Researcher: This site on archaemetzincin mixes exposed aromatic and aliphatic side chains with charges of both signs, so a binder has to cover greasy surface while accommodating the polar groups around it.

The target sequence is MSIILIPIGKVNPADITMLEEPLEAVFSRAVVTGKRIALPAAARNAARNQYDAEVMLEFLSLSGETAGYDRVLGVTDVDLYLPGMNFVFGLAGRRNAVISLHRLRQSFYGLPEDTEVFRRRAVVEAVHELGHTFGLSHCEDPRCVMHFSNTIAETDRKGPAFWTVCHPRVKTGEAGRR

The starting minibinder, 77 residues long, is RRLRFVGYSPEEAGRMIEALVREIHGRRFPPDEVDEAEKLFGRLEILVLDSDDYELESRAEKEDGAITYHLRLRRLR

Predicted structure:
């Protein structure tokens, strides 16, 4: 049982592989990086200079790279949106999820780059979206990884850990029956 | 919390925070400037979060794709 990370479009390989060990620790599963797939032209919204996250997720779900893996996380460096929202950090489906690194970088905000801040943000978002693929809903506690982030500060406030009180089903369906 | 002043002194960060509040508060950003608005607001939030000296209250008003931020900054003592 393993999780595969799929680069979507041009993404620095180091920004993908840095997620492997943290995600292995959180989910107790092997995490590997697969082959990059192209950005789907159908997801591009030129007027917004963004990509539709739902179309991106559908494209990822149809890729042959997803076969044989328990969960799939697409990682892209382009900016994502959904209709009715100005942007999103990611989106999850049943078994597959996608995150964008675009707004996790300090440079997006005109601030000096910080590798540890960037890594922490990327791990938090990856754990959040993958958590949805295990059946978790959003949590109202702003410190929980499953809290919905509207802004980068909300991502920075929450930790990468699940709060078992708020999410009794995180690791096992048996624990969730309480 | 986070211990980082992203490479700035407390005085520099404070000046940046106050300047960003002045630039953003009450300003209507039309739809083609929403990306810039979000960059500026995110910068402000990061600086405030890294600082132990300020509290920021905010509300985003959205209308026809435009955004206006209503901000209130307090110095903590």
């Amino acid at each position: 049982m393993s999780i595969i990370l799929i680069p979507i479009g041009k993404v620095n390989p180091a920004d993908i592989t840095m997620l492997e060990e943290p995600l292995e620790a959180v989910f107790s599963r092997a995490v590997v990086t697969g082959k990059r797939i192209a950005l789907p032209a159908a997801a591009r919204n030129a007027a917004r200079n963004q990509y539709d996250a739902e179309v991106m997720l559908e494209f990822l779900s149809l890729s042959g790279e997803t076969a044989g893996y328990d969960r799939v996380l697409g990682v892209t460096d382009v900016d994502l949106y959904l209709p009715g929202m100005n942007f999103v950090f990611g989106l999850a489906g049943r078994r597959n999820a996608v995150i964008s690194l675009h707004r996790l970088r300090q440079s997006f905000y005109g601030l000096p780059e910080d590798t540890e801040v960037f890594r922490r943000r990327a791990v938090v978002e990856a754990v959040h979206e993958l958590g949805h693929t295990f059946g978790l809903s959003h949590c109202e506690d702003p410190r929980c990884v499953m809290h919905f982030s509207n802004t980068i500060a909300e991502t920075d406030r929450k930790g990468p850990a699940f709060w078992t009180v708020c999410h009794p089903r995180v690791k096992t369906g048996e624990a969730g029956r309480r | 919390r986070r211990l980082r002043f992203v490479g700035y002194s407390p005085e520099e960060a404070g000046r940046m925070i106050e300047a960003l509040v002045r630039e953003i508060h009450g300003r209507r950003f039309p739809p083609d400037e929403v990306d810039e608005a979000e960059k500026l607001f995110g910068r402000l939030e990061i600086l405030v979060l890294d600082s132990d000296d300020y509290e920021l209250e905010s509300r985003a008003e959205k209308e026809d794709g435009a955004i206006t931020y209503h901000l209130r900054l307090r110095r903590l003592r």

How do they meet?

Modeller: Mainly through the binder's second helix, which runs from the target's N86 and R103, past F108 and Y109, to D156 and R157. Every structure and effect on binding here comes from computation, not experiment. Each candidate is compared with the reference, the best design so far.

Researcher: What does D35Y do to the starting binder?

Modeller: Predicted binding is greatly reduced. D35 forms a salt bridge with the target's R103, though it also lies near the like-charged D79. Tyrosine leaves no reliable pose, so the cause is uncertain; a bulky neutral ring may fit poorly among these charges.

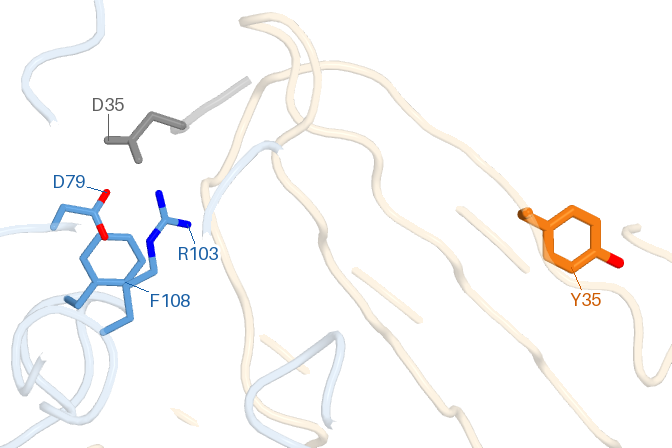
D35Y laid onto the reference pose near target D79, R103 and F108, with the old side chain gray, the new orange and target residues blue. Throughout, dashed lines are the polar contacts of just the one model drawn; the text counts only contacts that most of the models share.

Researcher: And E38A+I46T?

Modeller: That ranks worse. Alanine gives up E38's hydrogen bond to target N86, salt bridge with R103 and contact with F87. I46 nestles against target Y109, L111 and I152, whereas the smaller, more polar threonine keeps only L111. Either loss could matter, and binder F41 newly meeting T151 evidently doesn't compensate.

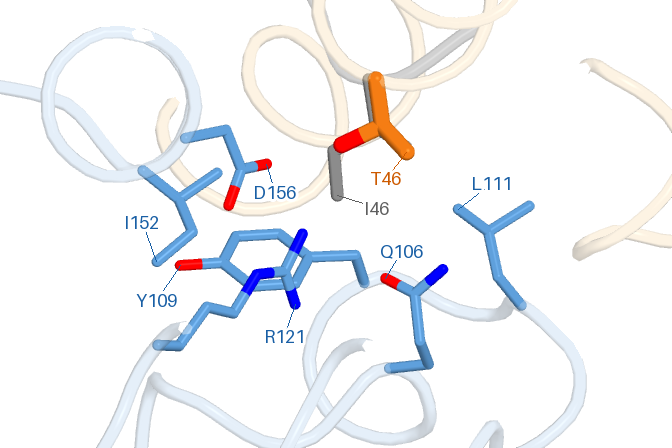
I46T with target Y109, L111, I152 and their neighbours.

Researcher: What about V34E+L49V?

Modeller: It is expected to be a much weaker binder. Glutamate keeps valine's contact with target N86 and adds a hydrogen bond. However, L49 rests against target D156 and R157, while the shorter valine only grazes A153 and R157. Lost reach is a plausible cause, but the edits aren't separated.

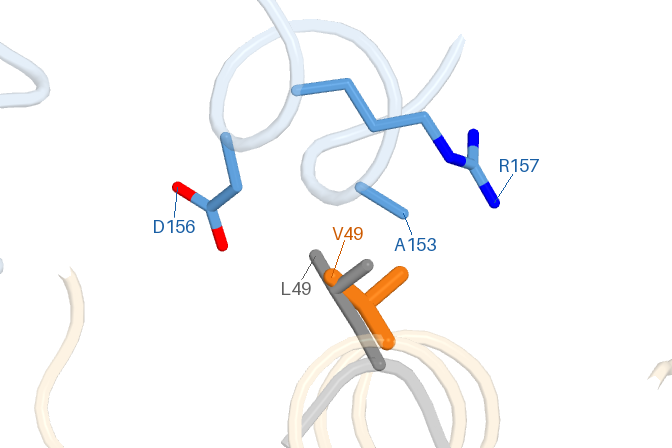
L49V with target A153, D156 and R157.

Researcher: How does K39I+R43I fare?

Modeller: It ranks far worse, with no dependable placement. In the reference, K39 lies against target F108, and R43 lies along Y109 and L111 while hydrogen bonding to Y109's backbone. Long, flexible side chains may suit this surface better than branched isoleucine, which also lacks a hydrogen-bonding tip.

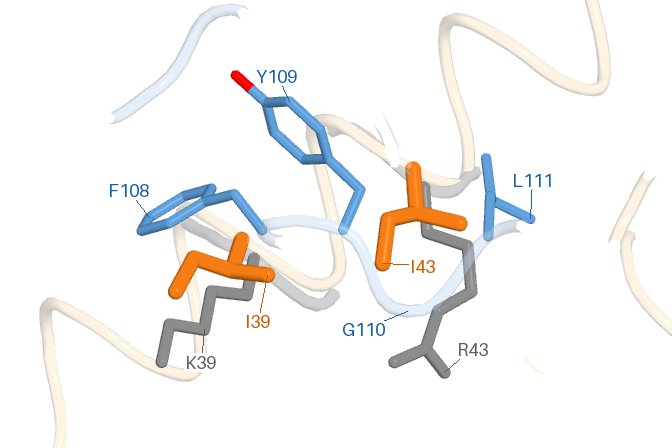
K39I+R43I laid onto the reference pose beside target F108, Y109, G110 and L111.

Researcher: Suppose the edits are E38G+R43L.

Modeller: They are predicted to diminish binding sharply, and the pose becomes uncertain. Neither new side chain can reproduce the polar links to target N86, R103 and Y109. Glycine may also loosen the helix.

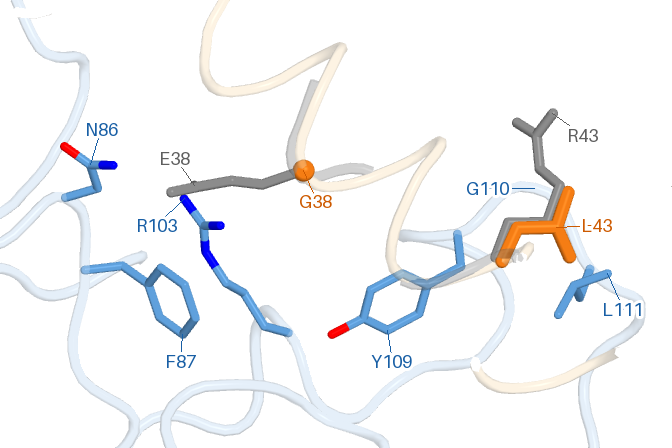
E38G+R43L laid onto the reference pose near target N86, F87, R103, Y109 and L111.

Researcher: What happens with V34T+K39W?

Modeller: The candidate is predicted to bind far worse and finds no convincing position. V34's contact with target N86 and K39's with F108 are both at stake. Threonine is about valine's size, so crowding by tryptophan is a suspect, though an unconfirmed one.

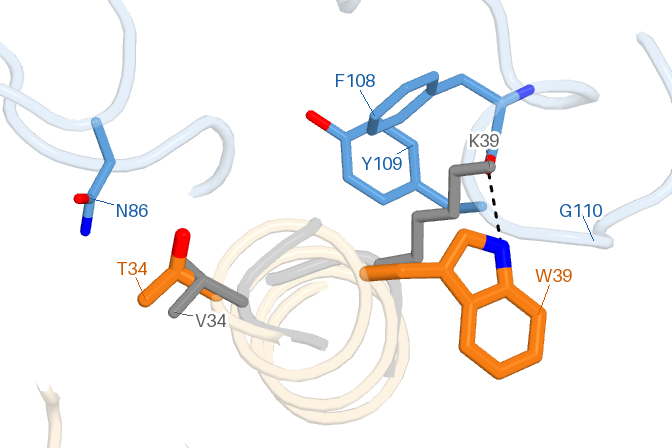
V34T+K39W near target N86, F108, Y109 and G110.

Researcher: And I24L, in the binder's first helix?

Modeller: Predicted binding is improved, making this the reference. Neither residue holds a steady target contact, but in the binder's N-terminal loop F5 gains contact with target D156, and V6 with L111. The effect looks indirect, perhaps a shift in internal packing that seats the loop better.

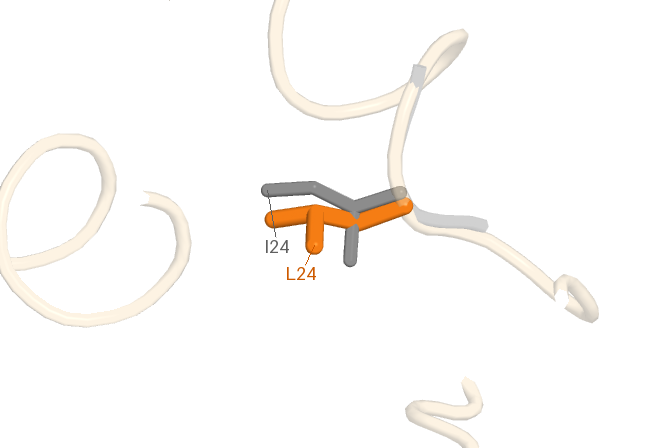
I24L, with no target residue close enough to draw.

Researcher: Within that loop, what does L3Y+R4K do?

Modeller: It ranks worse. L3 leans on target R120, whereas tyrosine meets V117 instead. Lysine loses R4's faint touch on V117. These small shifts don't reveal which edit is responsible.

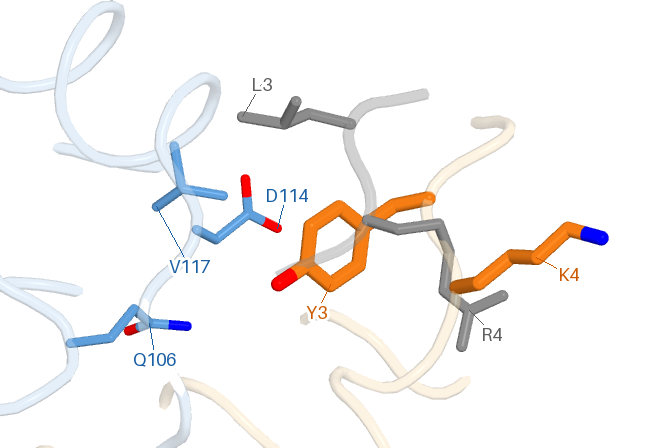
L3Y+R4K near target Q106, D114 and V117, with the old binder laid onto the new pose.

Researcher: How about F5L+E38G?

Modeller: Expect a weaker binder from the prediction. Leucine preserves F5's backbone hydrogen bond to target Q106 and its contacts with V117 and D156. Glycine abandons N86, F87 and R103 and merely brushes Y109, so losing E38 seems the likelier cause.

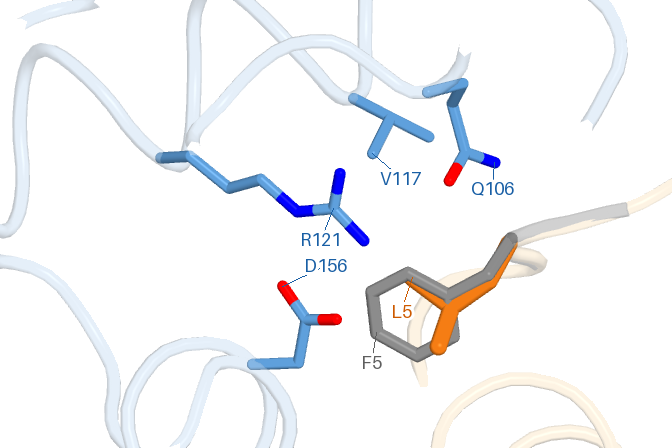
F5L with target Q106, V117, R121 and D156.

Researcher: And F5M+E45R?

Modeller: Predicted binding is heavily reduced, with no trustworthy pose. Methionine replaces the ring lying against target V117 and D156. Arginine reverses the charge of E45, which hydrogen bonds to target T151 and sits against A153. Either could disturb the fit.

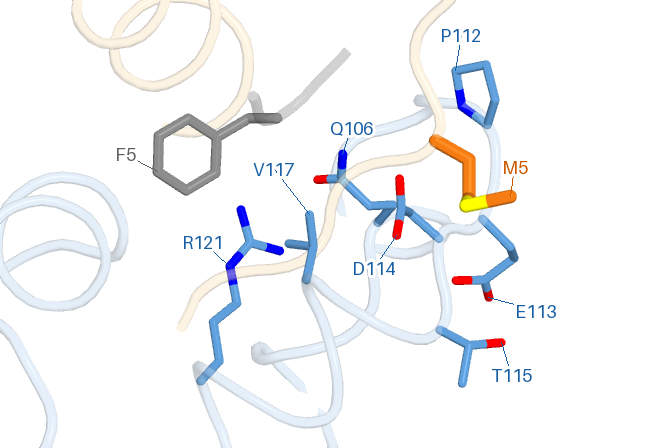
F5M laid onto the reference pose near target Q106, V117, R121 and their neighbours.

Researcher: What does R4I do alone?

Modeller: It ranks much worse. Isoleucine makes fuller contact with target V117 than arginine does, but binder L3 loses R120, and F5 loses both D156 and its backbone hydrogen bond to Q106. One hydrophobic gain appears to pull the neighbouring residues out of place.

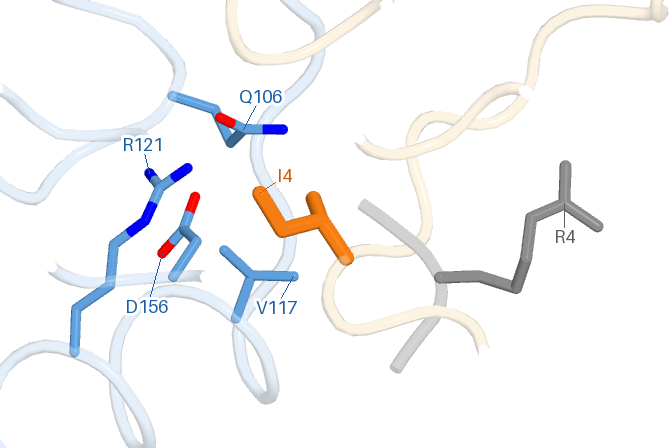
R4I with target Q106, V117, R121 and D156.

Researcher: What about G7P+S9P?

Modeller: The pair is predicted to boost binding and joins I24L in the reference. Neither original residue touches the target steadily. P7 now rests against target P112, while P9 stays clear. Prolines restrict backbone motion, so a stiffer loop may help alongside the new contact, though their shares are unknown.

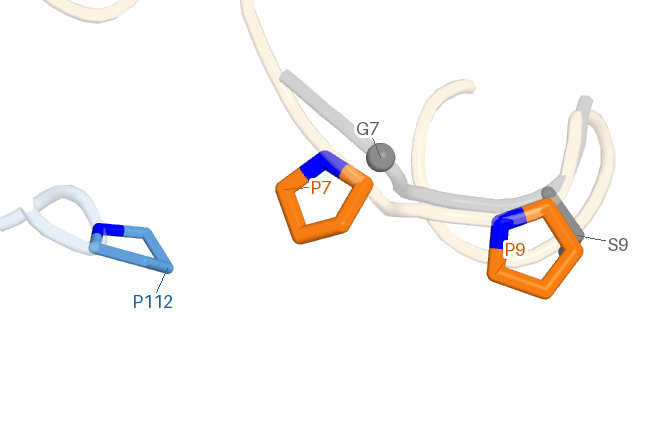
G7P+S9P beside target P112.

Researcher: Back on the second helix, how does R43Y+E45Y do?

Modeller: It is predicted to bind far worse, without a credible pose. The original residues hydrogen bond to the backbone of target Y109 and to T151. Tyrosine can form such bonds too, but its rigid ring may put the hydroxyl in the wrong place.

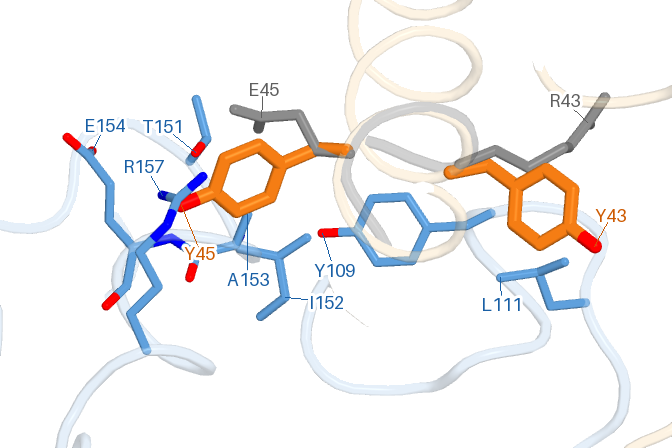
R43Y+E45Y laid onto the reference pose near target Y109, L111, T151, A153 and their neighbours.

Researcher: And F5L+D35K?

Modeller: This is expected to be a stronger binder, and both edits enter the reference. Leucine again keeps F5's contacts. Lysine trades the salt bridge with target R103 for one with D79, removing a like-charge pairing, and also lies against F108. Binder L3 gains V117 and L49 gains contact at A153 and R157, while E38 loses its packing with N86 but keeps the hydrogen bond. The charge reversal is an appealing explanation, although neither edit is isolated.

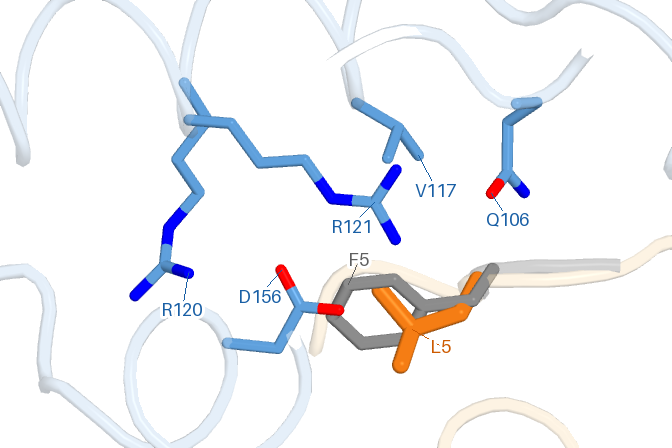
F5L with target Q106, V117, R120, R121 and D156.

Researcher: What does E45R do by itself?

Modeller: It is predicted to diminish binding severely, leaving the placement unresolved. This edit alone therefore suffices to upset the modelled complex. Arginine may be unable to match glutamate's fit against target T151 and A153, and it brings positive charge near R157.

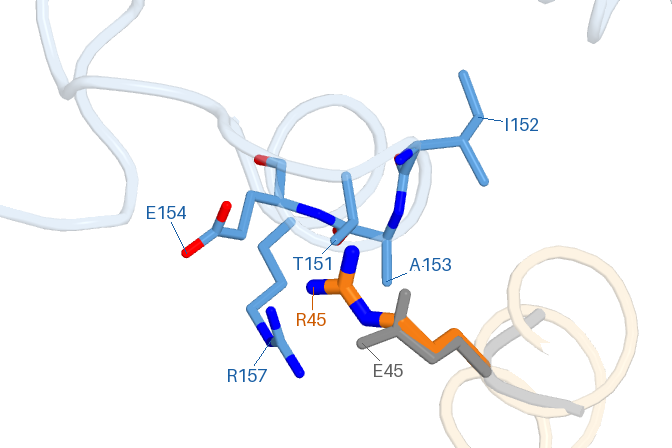
E45R laid onto the reference pose near target T151, I152, A153, E154 and R157.

Researcher: Which design comes out best overall?

Modeller: The one carrying F5L+G7P+S9P+I24L+D35K. It ranks far better than the start, and its interface is predicted with confidence.

Its sequence is RRLRLVPYPPEEAGRMIEALVRELHGRRFPPDEVKEAEKLFGRLEILVLDSDDYELESRAEKEDGAITYHLRLRRLR

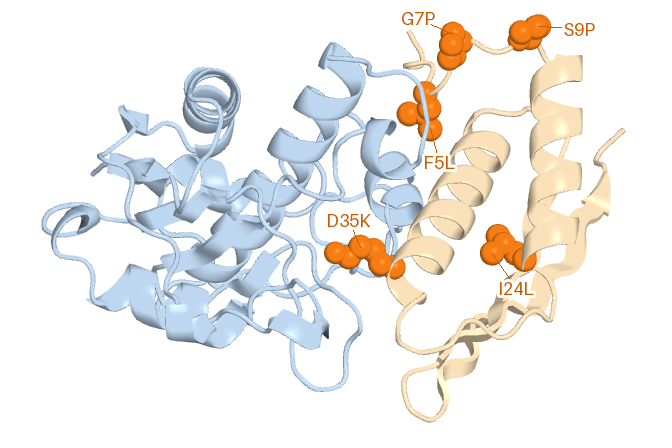
The final complex, with the target pale blue, the binder pale orange and side chains that differ from the start as orange spheres.

Researcher: So what does this target want from a binder?

Modeller: The predictions favor a helix with precisely placed polar groups: binder K35 for target D79, E38 for N86 and R103, R43 for Y109's backbone, and E45 for T151. Around these, V34 meets N86, K39's long chain covers F108, and full-sized aliphatic residues, I46 and L49, cover Y109, L111 and I152 and the A153, D156 and R157 patch.

They also favor a well-seated N-terminal loop, apparently helped from a distance by L24. Binder L3 and L5 flank target V117, L5's backbone bonds to Q106, and V6, P7 and Y8 cover L111 and P112.

The clearest things to avoid are tyrosine at binder position 35, arginine at 45 and isoleucine at 4. Replacing E38, K39 or R43, or shortening I46 or L49, also looks unfavorable in the predictions, though that evidence comes only from paired edits.